The target is a DUF2190 family protein from Planctomycetota.

Target sequence: MTQARFIHEGKGIDYTPAPGSDVSAGDIVVLGDGLVGIAKHDIAAGQLGTLELTGVYDIAKASGIIAAGEKVYWDADGNPLDGVALSGAATTTEPSNTLLGKAVADAANGDPAVRAVLLQNA

Starting binder: SRRLRIRKIVDEVSPEMMKLIYAGLEWFFAGKAKDLKSFMNNLRHNLFKKFYKQNAKRITSEEDVRLFRELFHKDFDYYAEKYYNELKSQ

Predicted structure:
């Protein structure tokens, strides 16, 4: 018995970073209209690349428990547990942060990442 | 002396920061970005990350980081306004 059948892949978008805004593979890019994209490849400033708007990713996390099914937001100034301060972190805190999607698994307080699916509804 | 130490780091990155702000505003005025406020907020954030990462070994405590962000943002905002007015008048 199958509850779902794959039809086709989700969508990425074309993206050309502005001067000084090189994008590295694994970067989360806030597009300014409530949309978030994830780069799967390095994109040099001025070069045409692609940001993924869908998919399941392990995303850097600040301290705190995130339960499966909770909304997850990207805090671009967040402090990840395993990373450089202010480099960005997933959080359940909504104000001033951008909706990423939902956690697909529990993340414990000390976990450095949360597994989330990108779901960026307006 | 913490403030003086961090001020020096911001001063060291300032020439490249100024150049990239100007180039970013040229990008904006060429019609390659839709909304000025969101574009400039994004640029400020991306340049902050760039220069913080380059200097991470010198900006180590939480207070160092907060001060670097404060001083960097102040300088960014000053030159962004200055160059915006220059380019707008062309």
């Amino acid at each position: 018995m199958t509850q779902a059948r794959f039809i086709h892949e989700g969508k990425g978008i074309d993206y050309t970073p502005a001067p000084g805004s090189d994008v590295s593979a694994g970067d989360i890019v806030v597009l300014g209209d409530g949309l978030v994209g994830i780069a799967k490849h390095d994109i040099a400033a001025g070069q045409l690349g692609t940001l993924e708007l869908t998919g399941v990713y392990d995303i850097a996390k600040a301290s705190g428990i995130i339960a499966a099914g909770e909304k997850v937001y990207w805090d671009a100034d967040g402090n990840p547990l395993d990373g450089v301060a202010l480099s960005g972190a997933a959080t359940t805190t909504e104000p001033s942060n951008t909706l990423l999607g939902k956690a697909v698994a529990d993340a414990a307080n000390g976990d450095p990442a949360v597994r989330a699916v990108l779901l960026q509804n307006a | 002396s913490r403030r003086l130490r961090i001020r020096k780091i911001v001063d060291e990155v300032s020439p490249e920061m100024m150049k990239l702000i100007y180039a970013g505003l040229e990008w904006f005025f060429a019609g390659k970005a839709k909304d000025l406020k969101s574009f400039m907020n994004n640029l400020r954030h991306n340049l902050f990350k760039k220069f913080y990462k380059q200097n991470a070994k010198r900006i180590t405590s939480e207070e160092d980081v907060r001060l670097f962000r404060e001083l960097f943002h102040k300088d960014f905002d000053y030159y962004a306004e200055k160059y915006y007015n220059e380019l707008k008048s062309q």

All structures and binding effects here are computed predictions that only experiments could confirm.

Problem: What does G24S, in the binder's first helix, do?

Solution: The modelled interface holds level, and the start remains the baseline. Serine adds a small hydroxyl side chain, but neither binder docks reliably, so there are no contacts to compare.

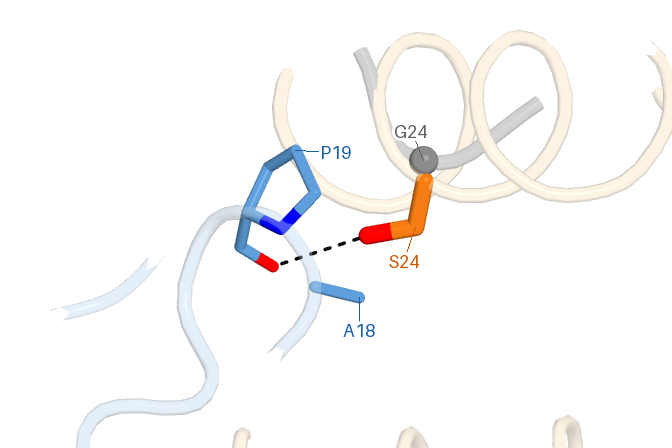
G24S is shown with target A18 and P19, with the old side chain gray, the new one orange and target residues blue. Only one of the repeated predictions is pictured each time, with dashes for its possible hydrogen bonds; a bond that most other predictions lack is treated as absent in the text.

Problem: How does N46S+V65I, in helices 2 and 3, fare?

Solution: It makes no real difference and is set aside. One change shortens a polar side chain and the other enlarges a hydrophobic one, while the binder's placement stays uncertain.

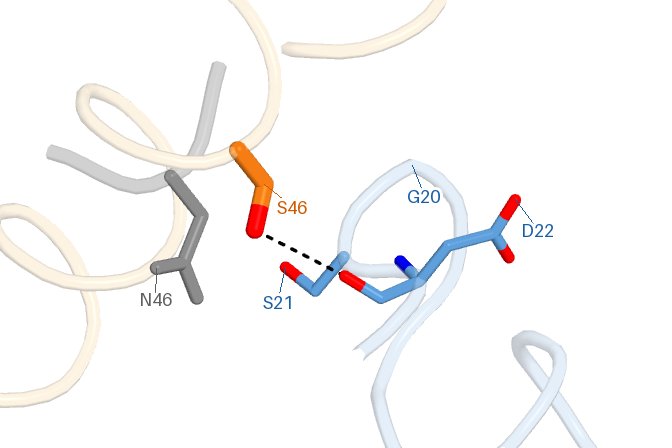
N46S is shown with target G20, S21 and D22.

Problem: What follows from K50I in helix 2?

Solution: The modelled interface deteriorates, so the lysine stays. A flexible, charged side chain becomes a branched hydrocarbon, but without dependable docking, contacts cannot explain the loss.

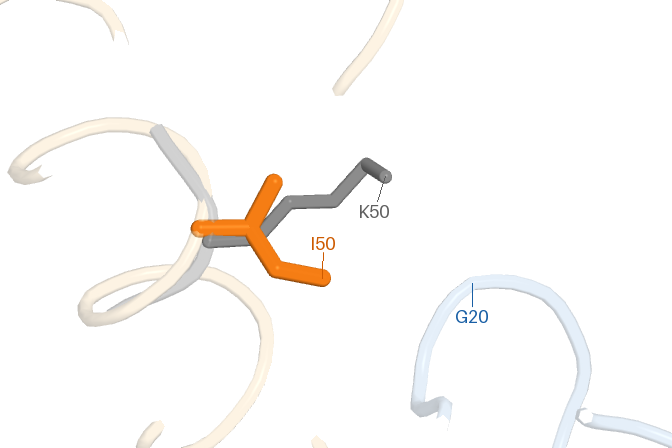
K50I is shown with target G20.

Problem: What about F39R, also in helix 2?

Solution: The design is on a par with the baseline and is not kept. Trading an aromatic ring for a positive charge leaves the binding geometry unresolved.

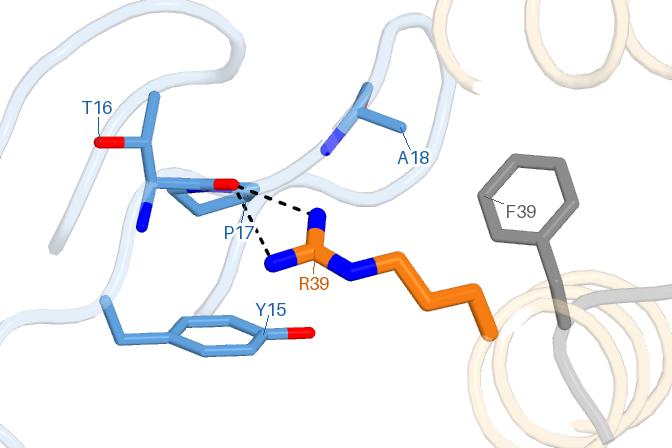
F39R is shown with target Y15, T16, P17 and A18.

Problem: How does W27Q+S38Y compare?

Solution: The modelled interface deteriorates, and both changes are dropped. Helix 1 loses an aromatic side chain as helix 2 gains one. The docking is too uncertain to show why this hurts.

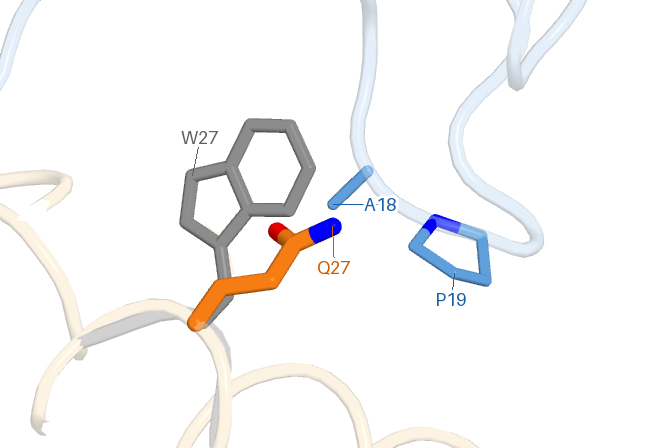
W27Q is shown with target A18 and P19, with the old binder overlaid on the new placement.

Problem: What happens with L47V+K49R in helix 2?

Solution: The modelled interface deteriorates, and the baseline stands. The changes preserve hydrophobic character and positive charge respectively, and there are no trustworthy contacts to account for the result.

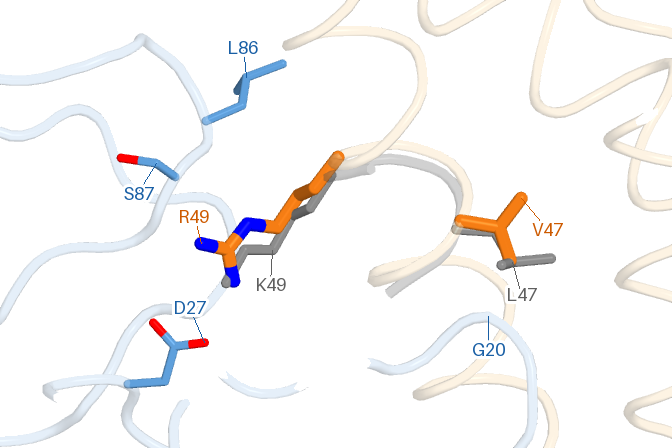
L47V+K49R is shown with target G20, D27, L86 and S87.

Problem: What does Y52M+V65I, in helices 2 and 3, do?

Solution: The modelled interface improves, and this becomes the baseline. The binder now has a well-defined placement, with its I65 against target A85 and L86 and its M52 grazing target V84. Aliphatic side chains plausibly suit this hydrophobic loop. V65I brings no gain when paired with N46S, which hints that M52 matters, but neither change is tested alone.

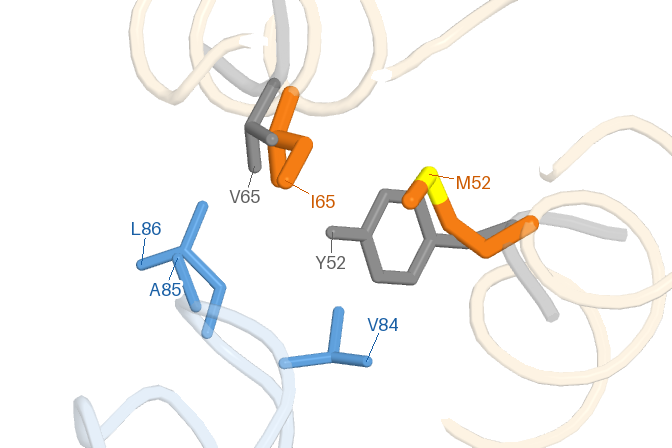
Y52M+V65I is shown with target V84, A85 and L86.

Problem: How does F39M in helix 2 fare?

Solution: The modelled interface improves greatly, and M39 is carried forward. Both side chains rest on target A18, but flexible methionine may let the helix settle better than a rigid ring does.

Nearby contacts shift as well. Binder L43 takes over from L47 against target G20, and its backbone replaces binder N46 as hydrogen-bond partner to target S21. Binder H45 goes from leaning on target A76 to hydrogen bonding with its backbone.

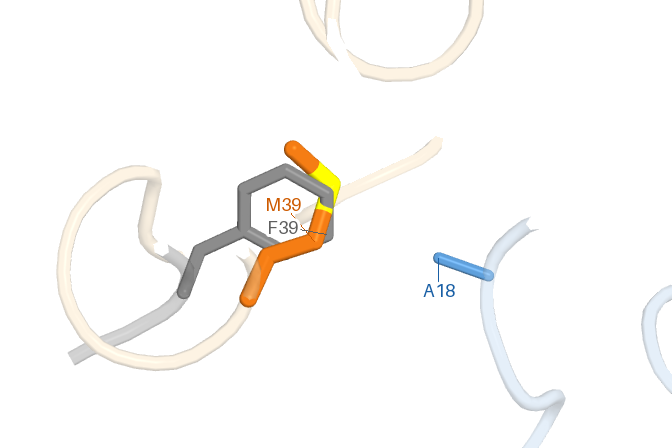
F39M is shown with target A18.

Problem: What does K49R do on its own?

Solution: The modelled interface is essentially unchanged, so K49 stays. Either residue forms a salt bridge with target D27 and touches S87, suggesting that the charge matters more than the group carrying it. Binder H45 also rearranges, leaving target S87 and hydrogen bonding to D77.

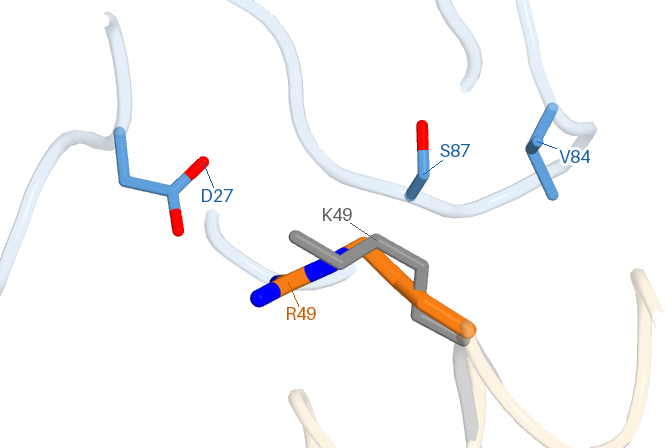
K49R is shown with target D27, V84 and S87.

Problem: What comes of L20Y+N42L, in helices 1 and 2?

Solution: The modelled interface deteriorates, and the pair is discarded. Tyrosine keeps leucine's contact with target G20 and adds P19. At binder position 42, a hydrogen bond to the backbone of target V30 gives way to nonpolar contact with V29. Losing that bond is a plausible cause, though the two changes are not separated.

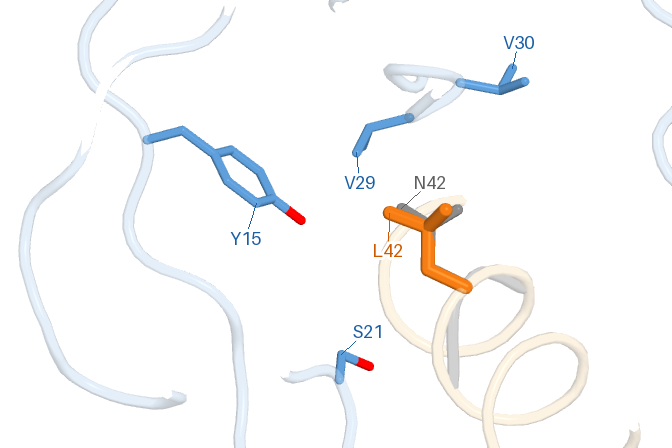
N42L is shown with target Y15, S21, V29 and V30.

Problem: How does N46S fare alone?

Solution: The modelled interface neither improves nor deteriorates, and the baseline is retained. Asparagine hydrogen bonds to the backbone of target G20 and lies against S21, whereas serine only brushes G20, S21 and D22. That hydrogen bond therefore seems dispensable.

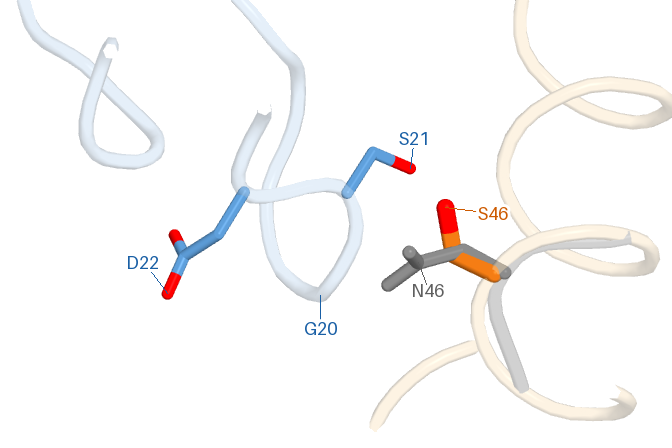
N46S is shown with target G20, S21 and D22.

Problem: What does G24S do on the present baseline?

Solution: It improves the modelled interface and is kept. Glycine scarcely reaches target P19, while serine hydrogen bonds to its backbone. The same change is neutral in the starting binder, so its value probably depends on the binder already being seated against this loop.

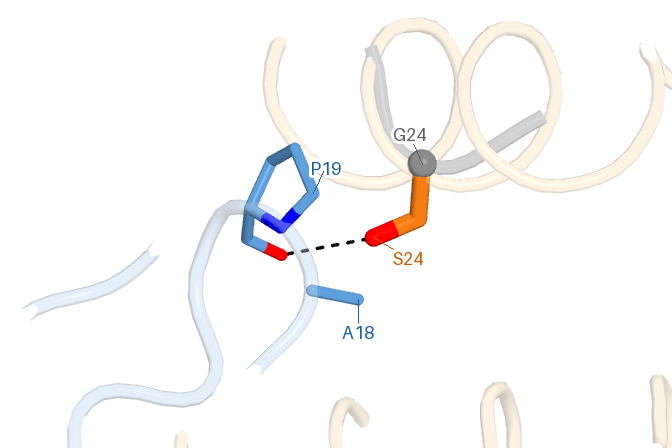
G24S is shown with target A18 and P19.

Problem: What about A23Y, next door in helix 1?

Solution: The modelled interface stays much the same, and alanine remains. Both side chains sit against target P19, so a methyl group appears sufficient. An added contact between binder R69 and target D77 brings no evident benefit.

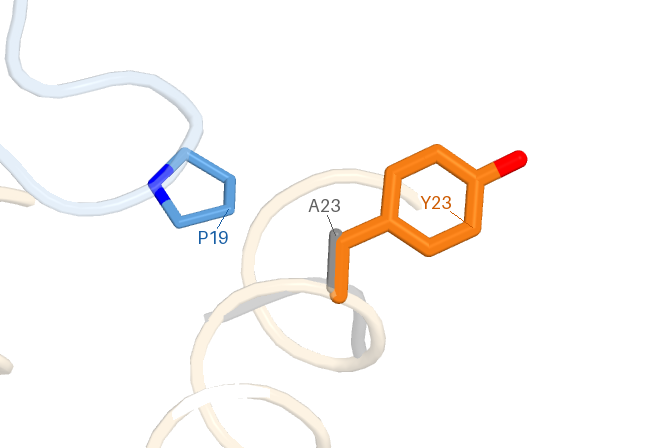
A23Y is shown with target P19.

Problem: What happens with S24K+L47K, in helices 1 and 2?

Solution: The modelled interface deteriorates sharply, and neither lysine is kept. The binder no longer docks reliably. In the baseline, its S24 bonds to target P19 while its L47 has no consistent target contact. Crowding at position 24 is thus a reasonable suspect, although a charge at 47 could also disturb the binder's own fold.

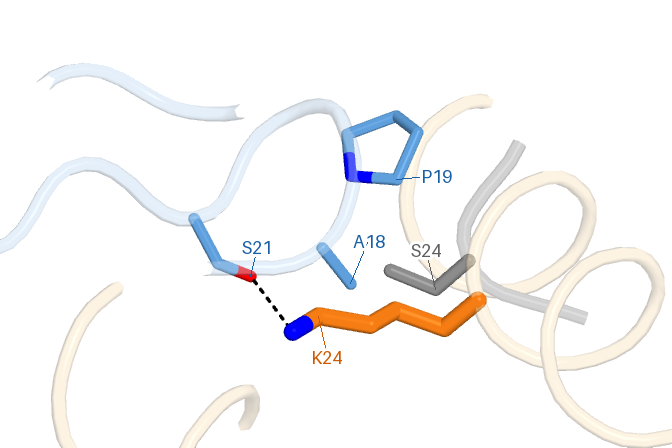
S24K is shown with target A18, P19 and S21.

Problem: How does L43H+R69M, in helices 2 and 3, compare?

Solution: The modelled interface deteriorates severely, so the baseline holds. Histidine keeps leucine's contact with target G20 and hydrogen bonds to S21. Methionine lies against target D77 and L86 but cannot reproduce arginine's salt bridge to D77.

Binder S24 and N46 also lose their hydrogen bonds to the target backbone, and M52 leaves target V84. The missing charge, a disturbed fit around position 43, or both may be responsible.

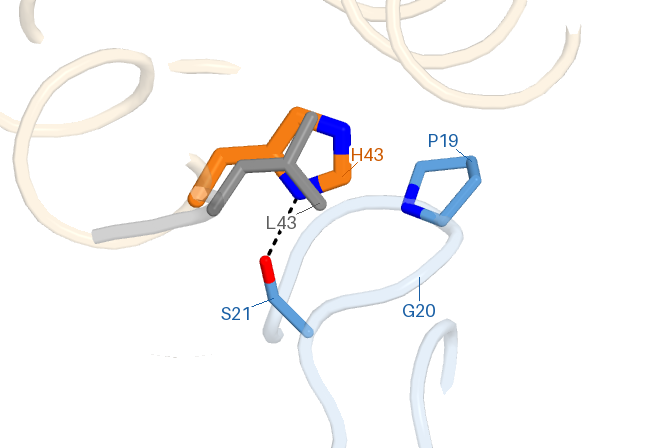
L43H is shown with target P19, G20 and S21.

Problem: What follows from N46T+F48L in helix 2?

Solution: The modelled interface improves, and both changes join the baseline. Threonine stays against target S21 but gives up the bond to the G20 backbone, while leucine meets target L86 as phenylalanine does.

Binder N42 gains a hydrogen bond to target Y15. Binder K49 and M52 both leave target V84, with M52 settling on A85 and L86. The new shapes may seat the helix better, but neither change can be credited alone.

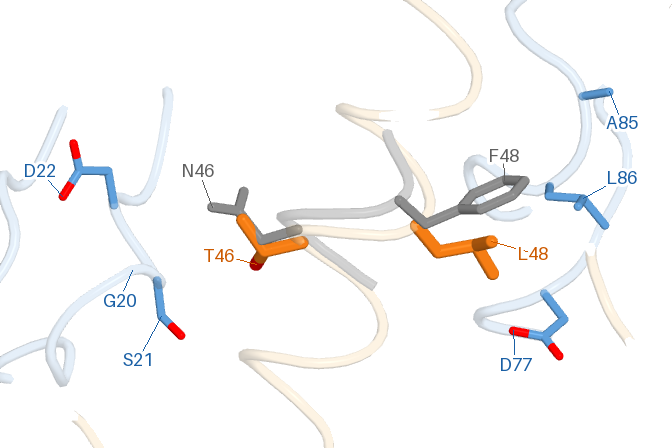
N46T+F48L is shown with target G20, S21, D22, D77, A85 and L86.

Problem: What does S38K+H45L, in the same helix, do?

Solution: The modelled interface deteriorates, and the changes are left out. Lysine keeps serine's contact with target L31 and adds a hydrogen bond to its backbone. Leucine still touches target A76 but lacks histidine's bond to D77. Binder W27 also loses target T16, and binder N42 its bond to target V30. These losses may outweigh the new bond, though either change could contribute.

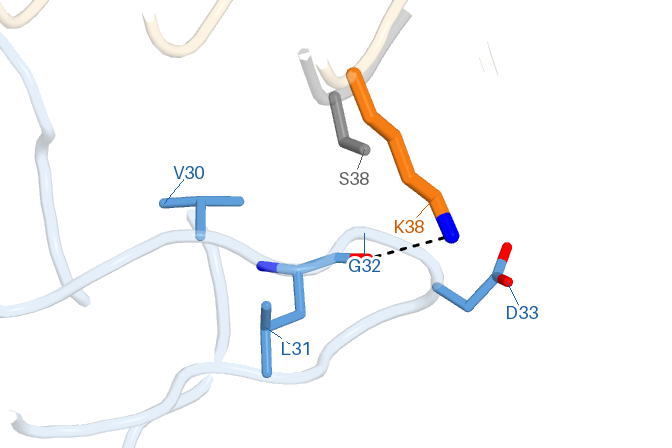
S38K is shown with target V30, L31, G32 and D33.

The best design overall carries G24S+F39M+N46T+F48L+Y52M+V65I, and its modelled interface is well defined and greatly improved over the start.

Final binder: SRRLRIRKIVDEVSPEMMKLIYASLEWFFAGKAKDLKSMMNNLRHTLLKKFMKQNAKRITSEEDIRLFRELFHKDFDYYAEKYYNELKSQ

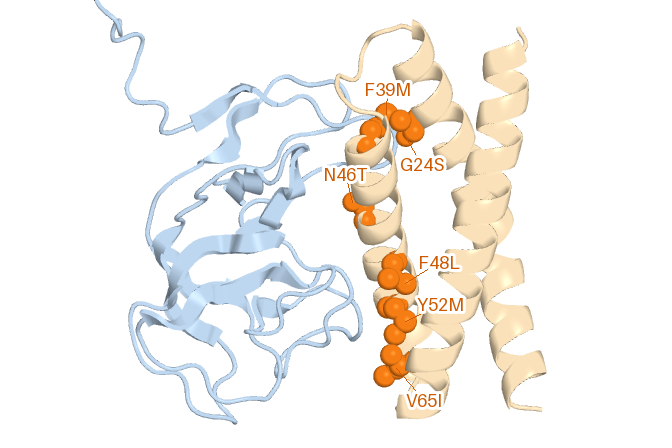
The final complex is shown with the target pale blue, the binder pale orange and side chains that differ from the start as orange spheres.

Along the target loop from T16 to S21, the predictions favor a close fit. The binder supplies flexible M39 against A18, small S24 to bond with the backbone of P19, and T46 beside S21. Its W27 spans target T16, A18, P19 and G46, its A23 touches P19, and its L20 and L43 cover G20.

On the target's hydrophobic V84 to L86 stretch, the favored design uses aliphatic L48, M52 and I65, with K53 alongside. Polar sites take matching partners from the binder: lysine or arginine at 49 for target D27, H45, R69 and H73 around target D77, and N42 for target Y15 and the V30 backbone. Several of these roles rest on modelled contacts or paired changes only.

The predictions disfavor phenylalanine at binder position 39 relative to methionine, and show no reward for extra bulk at 23. Less certainly, because the changes come in pairs, they argue against lysine at 24 or 47, histidine at 43, and nonpolar replacements for the binder's N42, H45 or R69.